The target is a bacterial UBC core domain-containing protein, and the sequence used here may be just one domain of it: MSPKVEQAIAELRASFPDCSIAVRDDNEGGAYVTVDGVSLGDGWSPSTTWVGFRITFQYPSADVYPHFVSQDLRRTNGAPLPPNMTACVFETRSAYQVSRRSNRLNAALDTAALKLHKVVCWLKEQA

The starting design is a helical minibinder of 77 residues: SRDAFFERFLEQGGFSEETKEAFRALAAGLSSEEVQEIARALLRGEDLPVIDGFTDEQKRAVYVVFLAYLYRVRRQQ

The two are predicted to dock like this:
């Protein structure tokens, strides 16, 4: 993994200390990351999920997106999932892809940890 | 406590001592509510004048720790 990707993973561990973080080297300088035990709150069932994503070797110049969440997720109010959540596979797991590209990528500030917080916040707001 | 929470995250993030000192100076002047509002501004993509003089590493420390704090507070909702 490149030094910038290693730094991103360290920031993720600091930001989500109660989560289990699995990291798989992509053998191209990047990584596949799965953050397990992410809290989404009462608007979702289950109220926690794993979140997966890839950090490429071009990071931080490349955006960290999309993100993937457990395909088990349902809205507690029974509403259909937002249209930007589409069924797929991530690292052999059934997933929904959550596509939230940065509108104005800022390589200094749009870290992997910030992007994950933005996705989590957006998911909580859908409830 | 909030300060213990911040120190744990600073240690785990691999930041320089200069960055940790800058973070501590900023945080010492902020209430828990002010920290949360700064974190919400970060999520909205707003400029943060309070850190205009910070290096990129110092800004990342603020982002990582304040967002982690906001996430922790919101876990109880």
């Amino acid at each position: 993994m490149s030094p910038k990707v290693e730094q991103a993973i360290a920031e993720l561990r600091a930001s989500f200390p109660d989560c289990s973080i699995a990291v798989r080297d992509d053998n191209e300088g990047g990584a596949y990351v799965t953050v397990d035990g992410v809290s989404l709150g009462d608007g979702w069932s289950p109220s926690t999920t794993w979140v997966g994503f890839r950090i490429t070797f071009q990071y931080p110049s490349a955006d960290v997106y999309p993100h993937f969440v457990s395909q088990d997720l349902r809205r507690t109010n029974g509403a259909p999932l937002p249209p930007n959540m589409t069924a797929c596979v991530f690292e052999t797991r059934s997933a929904y892809q959550v596509s939230r590209r940065s509108n104005r990528l800022n390589a200094a500030l749009d870290t992997a940890a910030l992007k994950l917080h933005k996705v989590v916040c957006w998911l909580k707001e859908q409830a | 406590s909030r300060d213990a929470f911040f120190e744990r995250f600073l240690e785990q993030g691999g930041f320089s001592e200069e960055t940790k000192e800058a973070f501590r100076a900023l945080a010492a002047g902020l209430s828990s509510e002010e920290v949360q509002e700064i974190a919400r501004a970060l999520l909205r993509g707003e400029d943060l004048p309070v850190i205009d003089g910070f290096t990129d590493e110092q800004k990342r420390a603020v982002y990582v720790v304040f967002l982690a704090y906001l996430y922790r507070v919101r876990r109880q909702q």

Every structure and every effect on binding described here is a computational prediction, and none has been measured. In those predictions, the starting design has no settled way of sitting on the target, so none of its contacts can be named with confidence. It serves as the first reference. Each variant is built on the current reference and replaces it only by ranking higher.

What does F9W do to affinity for the target?

Result: It lowers predicted affinity. The swap replaces Phe9, in the binder's first helix, with the larger double ring of tryptophan. Neither version has a dependable placement on the target, so contacts cannot explain the drop. The starting design remains the reference.

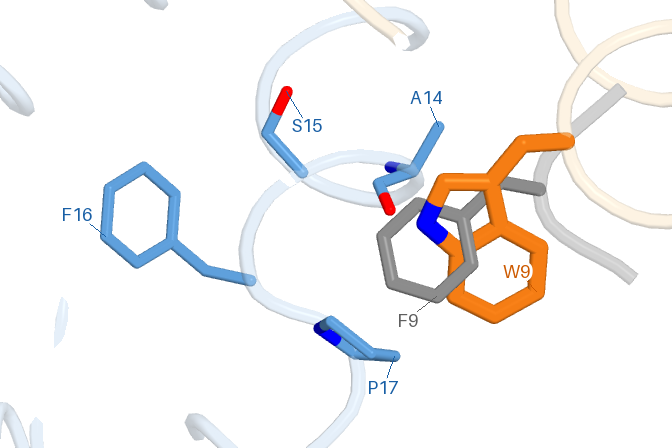
The F9W swap, with the old side chain in gray, the new one in orange, and target residues Ala14, Ser15, Phe16 and Pro17 in blue. Here and below, any dashes link polar atoms that lie close in one sampled model; the text follows the consensus of the predictions, so the two can differ.

Does R60V compromise recognition of the target?

Result: Yes, recognition is predicted to suffer. Arg60, in the binder's fourth helix, is long and positively charged, whereas valine is short, nonpolar and less comfortable in a helix. Any of those differences could matter, but the complex is too uncertain, before and after, to say which. Arg60 stays.

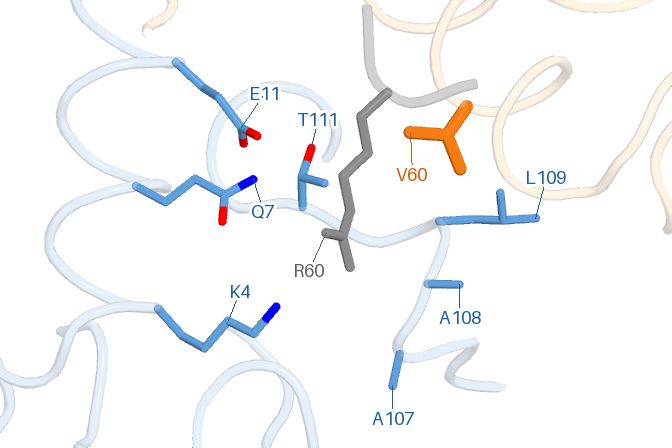
The R60V swap, shown with target residues including Gln7, Glu11, Leu109 and Thr111.

Is the Y71E variant a better binder than the reference?

Result: No, it is predicted to be a poorer one. An aromatic ring in the binder's fourth helix gives way to a negatively charged side chain. The position may prefer the ring, although neither model is firm enough to identify a partner for it. The swap is dropped.

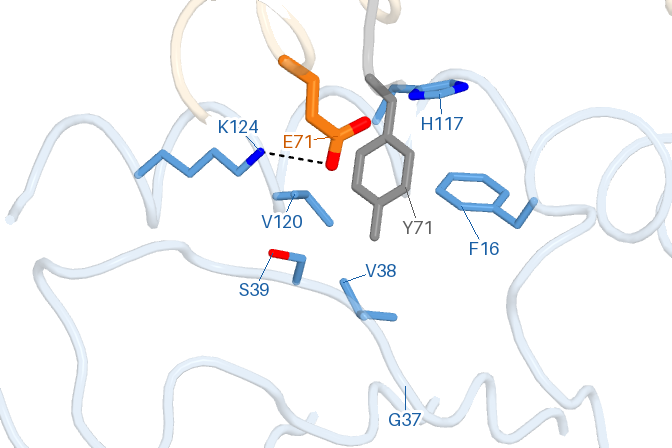
The Y71E swap, shown with target residues including Phe16, Ser39, His117 and Val120.

Is complex formation favored or disfavored by L67V?

Result: Disfavored, according to the prediction. Valine keeps this spot in the binder's fourth helix hydrophobic, but it has a shorter reach than leucine and branches closer to the backbone. Being nonpolar is apparently not enough here, though there are no trustworthy contacts to show why. Leu67 is retained.

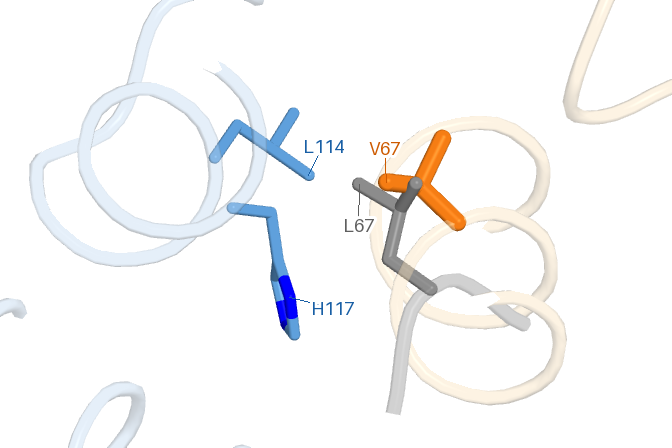
The L67V swap, with target residues Leu114 and His117.

Is binding gained or reduced with R60E?

Result: Predicted binding is reduced. This swap reverses the charge at binder position 60, and the binder's placement remains unresolved. Both valine and glutamate fall short of arginine, which suggests that its positive charge or its length is useful. The reference is unchanged.

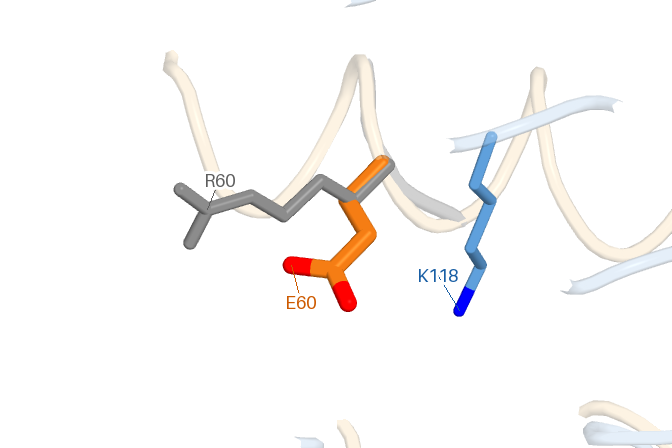
The R60E swap, with the old binder laid onto the new pose and target residue Lys118 drawn.

Say we put Y71I and Q77K into the binder together. Gain, loss, or no real change in binding?

Result: A predicted loss. The binder's Tyr71 becomes a branched hydrophobic residue with no ring or hydroxyl, while Gln77, in the loop that ends the chain, becomes a positive lysine. The model offers no reliable contacts, and the effects of the two swaps cannot be separated. Neither is kept.

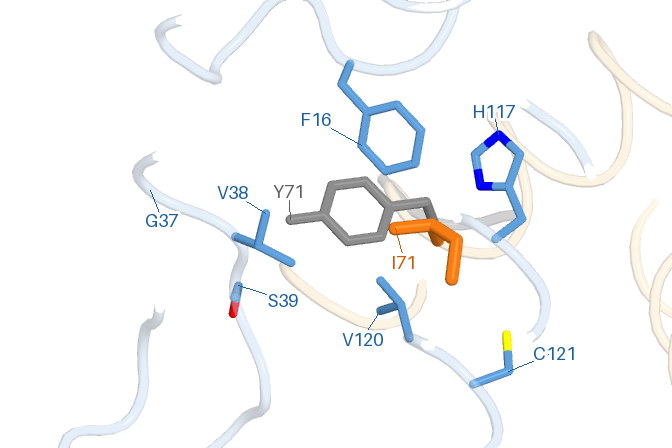
The Y71I swap, shown with target residues including Phe16, Ser39, Val120 and Cys121.

What does K59F do to affinity for the target?

Result: It lowers the computed affinity. Flexible, charged Lys59 in the binder's fourth helix becomes a bulky, nonpolar phenylalanine. The added hydrophobic surface does not settle the binder onto the target, and the structural reason for the decline is unclear. Lys59 stays.

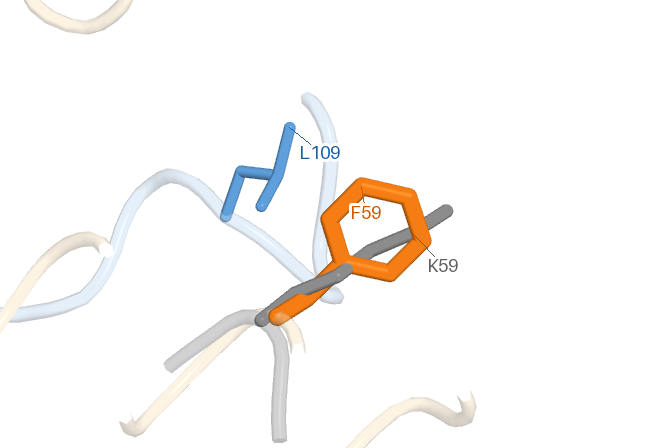
The K59F swap, with target residue Leu109.

Do K59V and L67W together compromise recognition of the target?

Result: Yes, modelled recognition is weaker. The binder's fourth helix loses a charge at position 59 and gains a large ring system at position 67. Each position has already fared worse with a different single swap, so either could be responsible, and the uncertain docking cannot decide between them. Both swaps are set aside.

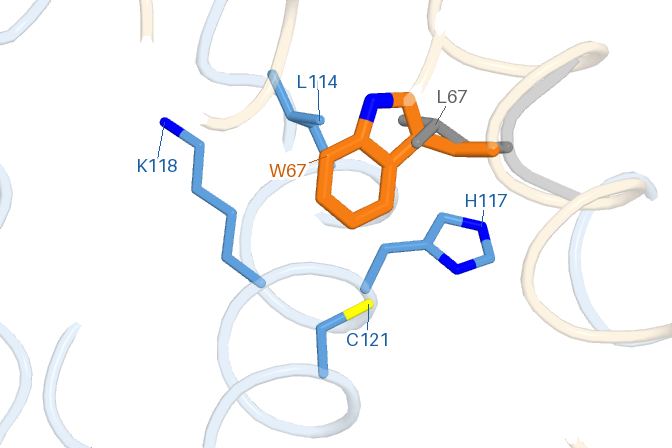
The L67W swap, with target residues Leu114, His117, Lys118 and Cys121.

Is the Q12I variant a better binder than the reference?

Result: No, the two are predicted to be about on par. Polar Gln12 in the binder's first helix has no assignable partner in the reference, whereas Ile12 rests against Ala14 on a target helix. That is a reasonable pairing of nonpolar side chains, but it brings no clear advantage. The starting design is still the reference.

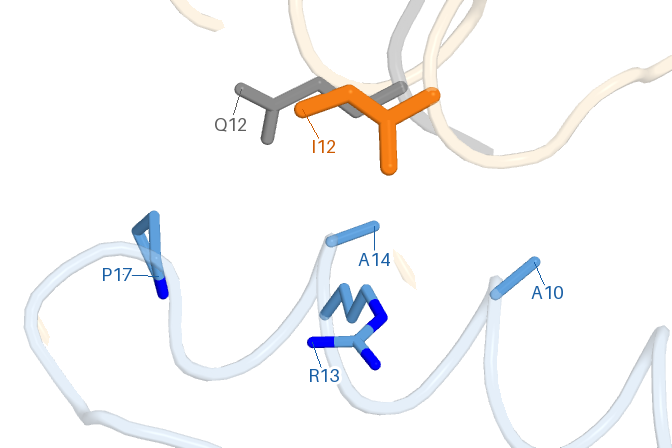
The Q12I swap, with target residues Ala10, Arg13, Ala14 and Pro17.

Is complex formation favored or disfavored by D56I?

Result: Neither, as the prediction hardly moves. Isoleucine replaces the small, acidic Asp56 in the binder's fourth helix. With either residue the binder lacks a well-defined seat, so this says little about what the position needs. Asp56 is retained.

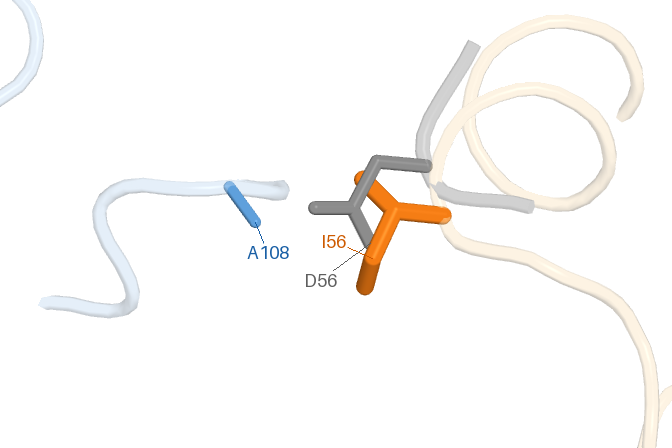
The D56I swap, with target residue Ala108.

Is binding gained or reduced with R74E?

Result: Predicted binding is gained, by a wide margin. With Arg74 in its fourth helix, the binder cannot be placed with confidence. With Glu74 it takes up a defined position, and the new side chain forms a salt bridge with the target's Lys124.

The likely explanation is electrostatic. Arginine would bring a positive charge toward a positive lysine, and glutamate turns that repulsion into attraction. Because the swap comes alone, the improvement can be credited to it. The R74E variant becomes the reference.

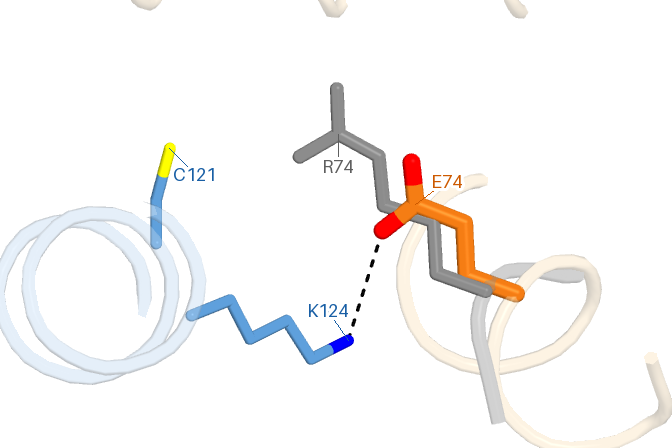
The R74E swap, with target residues Cys121 and Lys124.

Say we add Q12T and R75A to this reference. Gain, loss, or no real change?

Result: A predicted gain in binding. The binder's Gln12 only grazes the target's Ala10, Arg13 and Ala14, and the smaller Thr12 likewise just brushes Ala10 and Ala14. In the binder's fourth helix, Arg75 lies against the target's Asp18 and Ser39 and forms a salt bridge with Asp18. Ala75 keeps only a faint contact with Ser39.

The design therefore improves while giving up a salt bridge, which the contacts do not explain. Alanine's affinity for helical backbones might help, but neither swap can claim the credit alone. Both are carried forward alongside R74E.

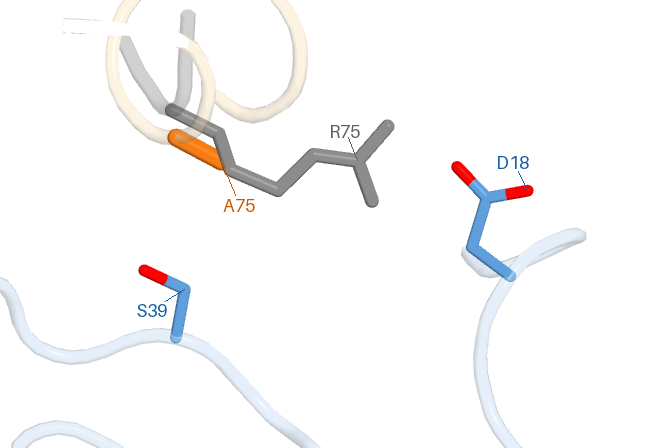
The R75A swap, with target residues Asp18 and Ser39.

What does F9A do to affinity for the target?

Result: It raises predicted affinity sharply. The binder's Phe9 presses against the target's Glu11, Ala14 and Ser15, while Ala9 scarcely reaches Ala14. Other contacts shift too. The binder's Thr12 now nestles against the target's Arg13 and Ala14, and Leu43, in the binder's third helix, meets the target's His117. Meanwhile, binder Leu67 parts from target Leu114, and binder Tyr71 from target His117.

A plausible reading is that the ring props the binder away from the target helix, and that removing it allows a better overall fit. A side chain can make plenty of contact and still be in the way. F9A joins the reference.

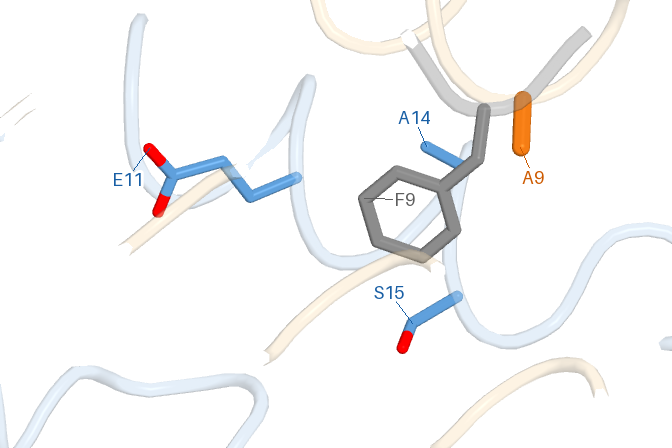
The F9A swap, with target residues Glu11, Ala14 and Ser15.

Do D56Y and L67Q together compromise recognition of the target?

Result: Yes, predicted recognition is severely compromised. The binder's Tyr56 sits against the target's Ala108, as Asp56 does. The binder's Leu67 leans on the target's His117, whereas Gln67 contacts Leu114 and His117 and hydrogen bonds to Ser15 and His117. Nearby, binder Val64 loses its hold on target Ala14 and Ser15, and binder Tyr71 trades target Val120 for His117.

Burying a polar amide means stripping away its water, and the new hydrogen bonds may not repay that cost or the disturbed packing around them. Tyr56 could also contribute, since the swaps come together. Neither is kept.

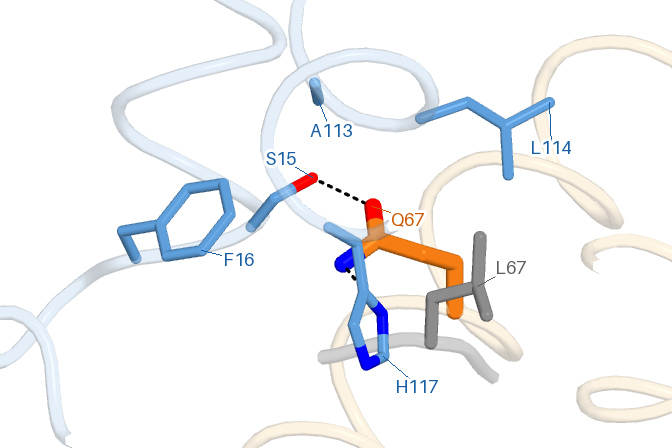
The L67Q swap, shown with target residues including Ser15, Phe16, Leu114 and His117.

Is the variant with T12A and Y63A a better binder than the reference?

Result: No, their computed binding is about equal. The binder's Thr12 contacts the target's Arg13 and Ala14, and Ala12 keeps only Ala14. In the binder's fourth helix, Tyr63 covers the target's Leu109 and Leu114, while Ala63 has no consistent partner. Binder Lys59 also slips off Leu109.

In exchange, the binder's Leu67 and Tyr71 regain the target's Leu114 and His117, respectively. These gains may offset the losses, though opposing effects of the two swaps could also cancel. The reference keeps Thr12 and Tyr63.

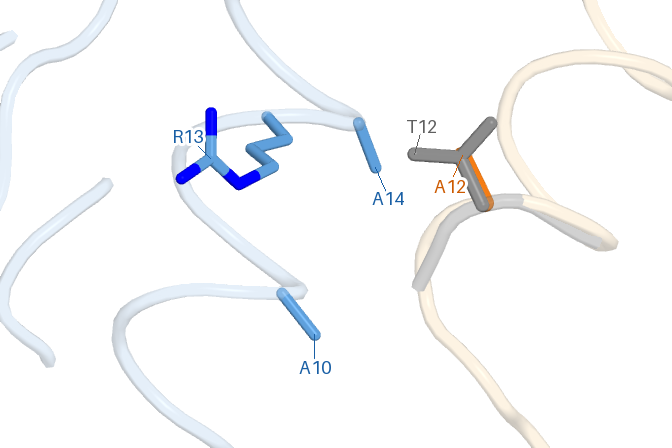
The T12A swap, with target residues Ala10, Arg13 and Ala14.

Is complex formation favored or disfavored by A9W?

Result: Strongly disfavored in the prediction. Where the binder's Ala9 only skims the target's Ala14, Trp9 spreads across Glu11, Ala14 and Ser15 and hydrogen bonds to the backbone of Ala14. Elsewhere, however, the binder's Thr12, Lys59 and Val64 lose their respective contacts with the target's Arg13, Leu109 and Ala14.

Bulk here seems to buy local contact at the expense of the wider interface. That fits every residue tried at position 9, with alanine ranking above phenylalanine and phenylalanine above tryptophan. Ala9 stays.

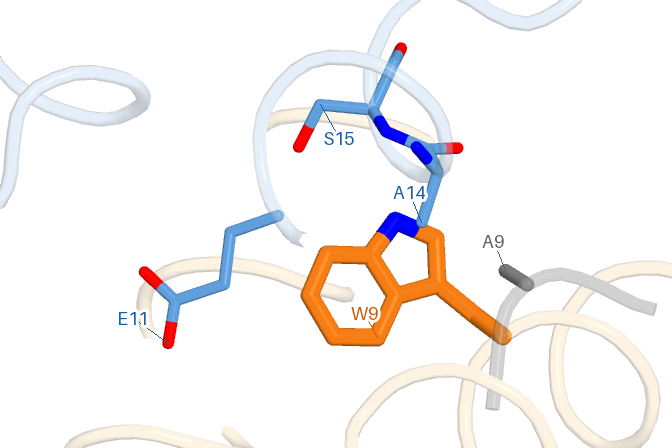
The A9W swap, with target residues Glu11, Ala14 and Ser15.

The best design of the series carries F9A, Q12T, R74E and R75A. It ranks far above the start, and its interface is predicted with confidence.

Its sequence is: SRDAFFERALETGGFSEETKEAFRALAAGLSSEEVQEIARALLRGEDLPVIDGFTDEQKRAVYVVFLAYLYRVEAQQ

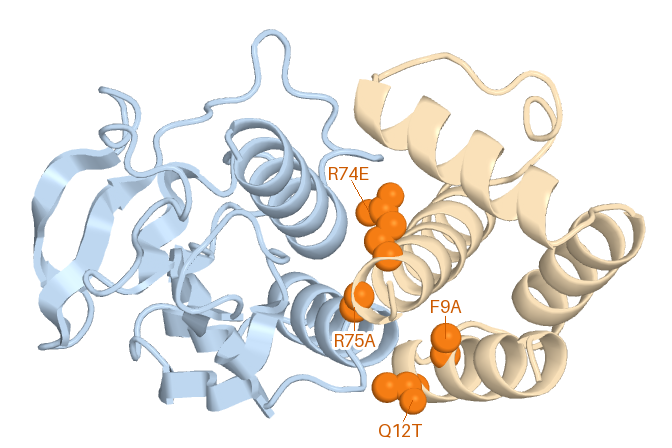
The whole final complex, with the target in pale blue, the binder in pale orange, and the side chains that differ from the start as orange spheres.

So what does this target want from a binder? The predictions favor an interface carried mainly by the binder's fourth helix, with complementary charges flanking a largely hydrophobic middle. An acidic residue at position 74 pairs with the target's Lys124. Arg60 pairs with the target's Glu11 and lies against Thr111, which may be why valine and glutamate do worse there.

Between those charges, the binder's Val64 and Ala68 fit against the target around Ser15, and Leu67 meets the target's His117. The binder's Tyr71 rests on the target's Phe16, Ser39 and Val120 and hydrogen bonds to the Ser39 backbone. Every variant that replaces Leu67 or Tyr71 ranks lower, so leucine and tyrosine are the favored choices. From the third helix, Leu43 adds contact with the target's His117, Lys118 and Cys121. The binder's Asp56, Lys59 and Tyr63 reach the target loop at Ala108 and Leu109, although Tyr63 appears dispensable, at least alongside T12A.

On the binder's first helix, the predictions favor a small side chain at position 9 and seem tolerant at position 12. They argue against a large ring at position 9, a positive charge facing the target's Lys124, and, more tentatively, a polar residue in place of Leu67. More broadly, they discourage adding contacts at one position when the price is poorer packing across the rest of the interface.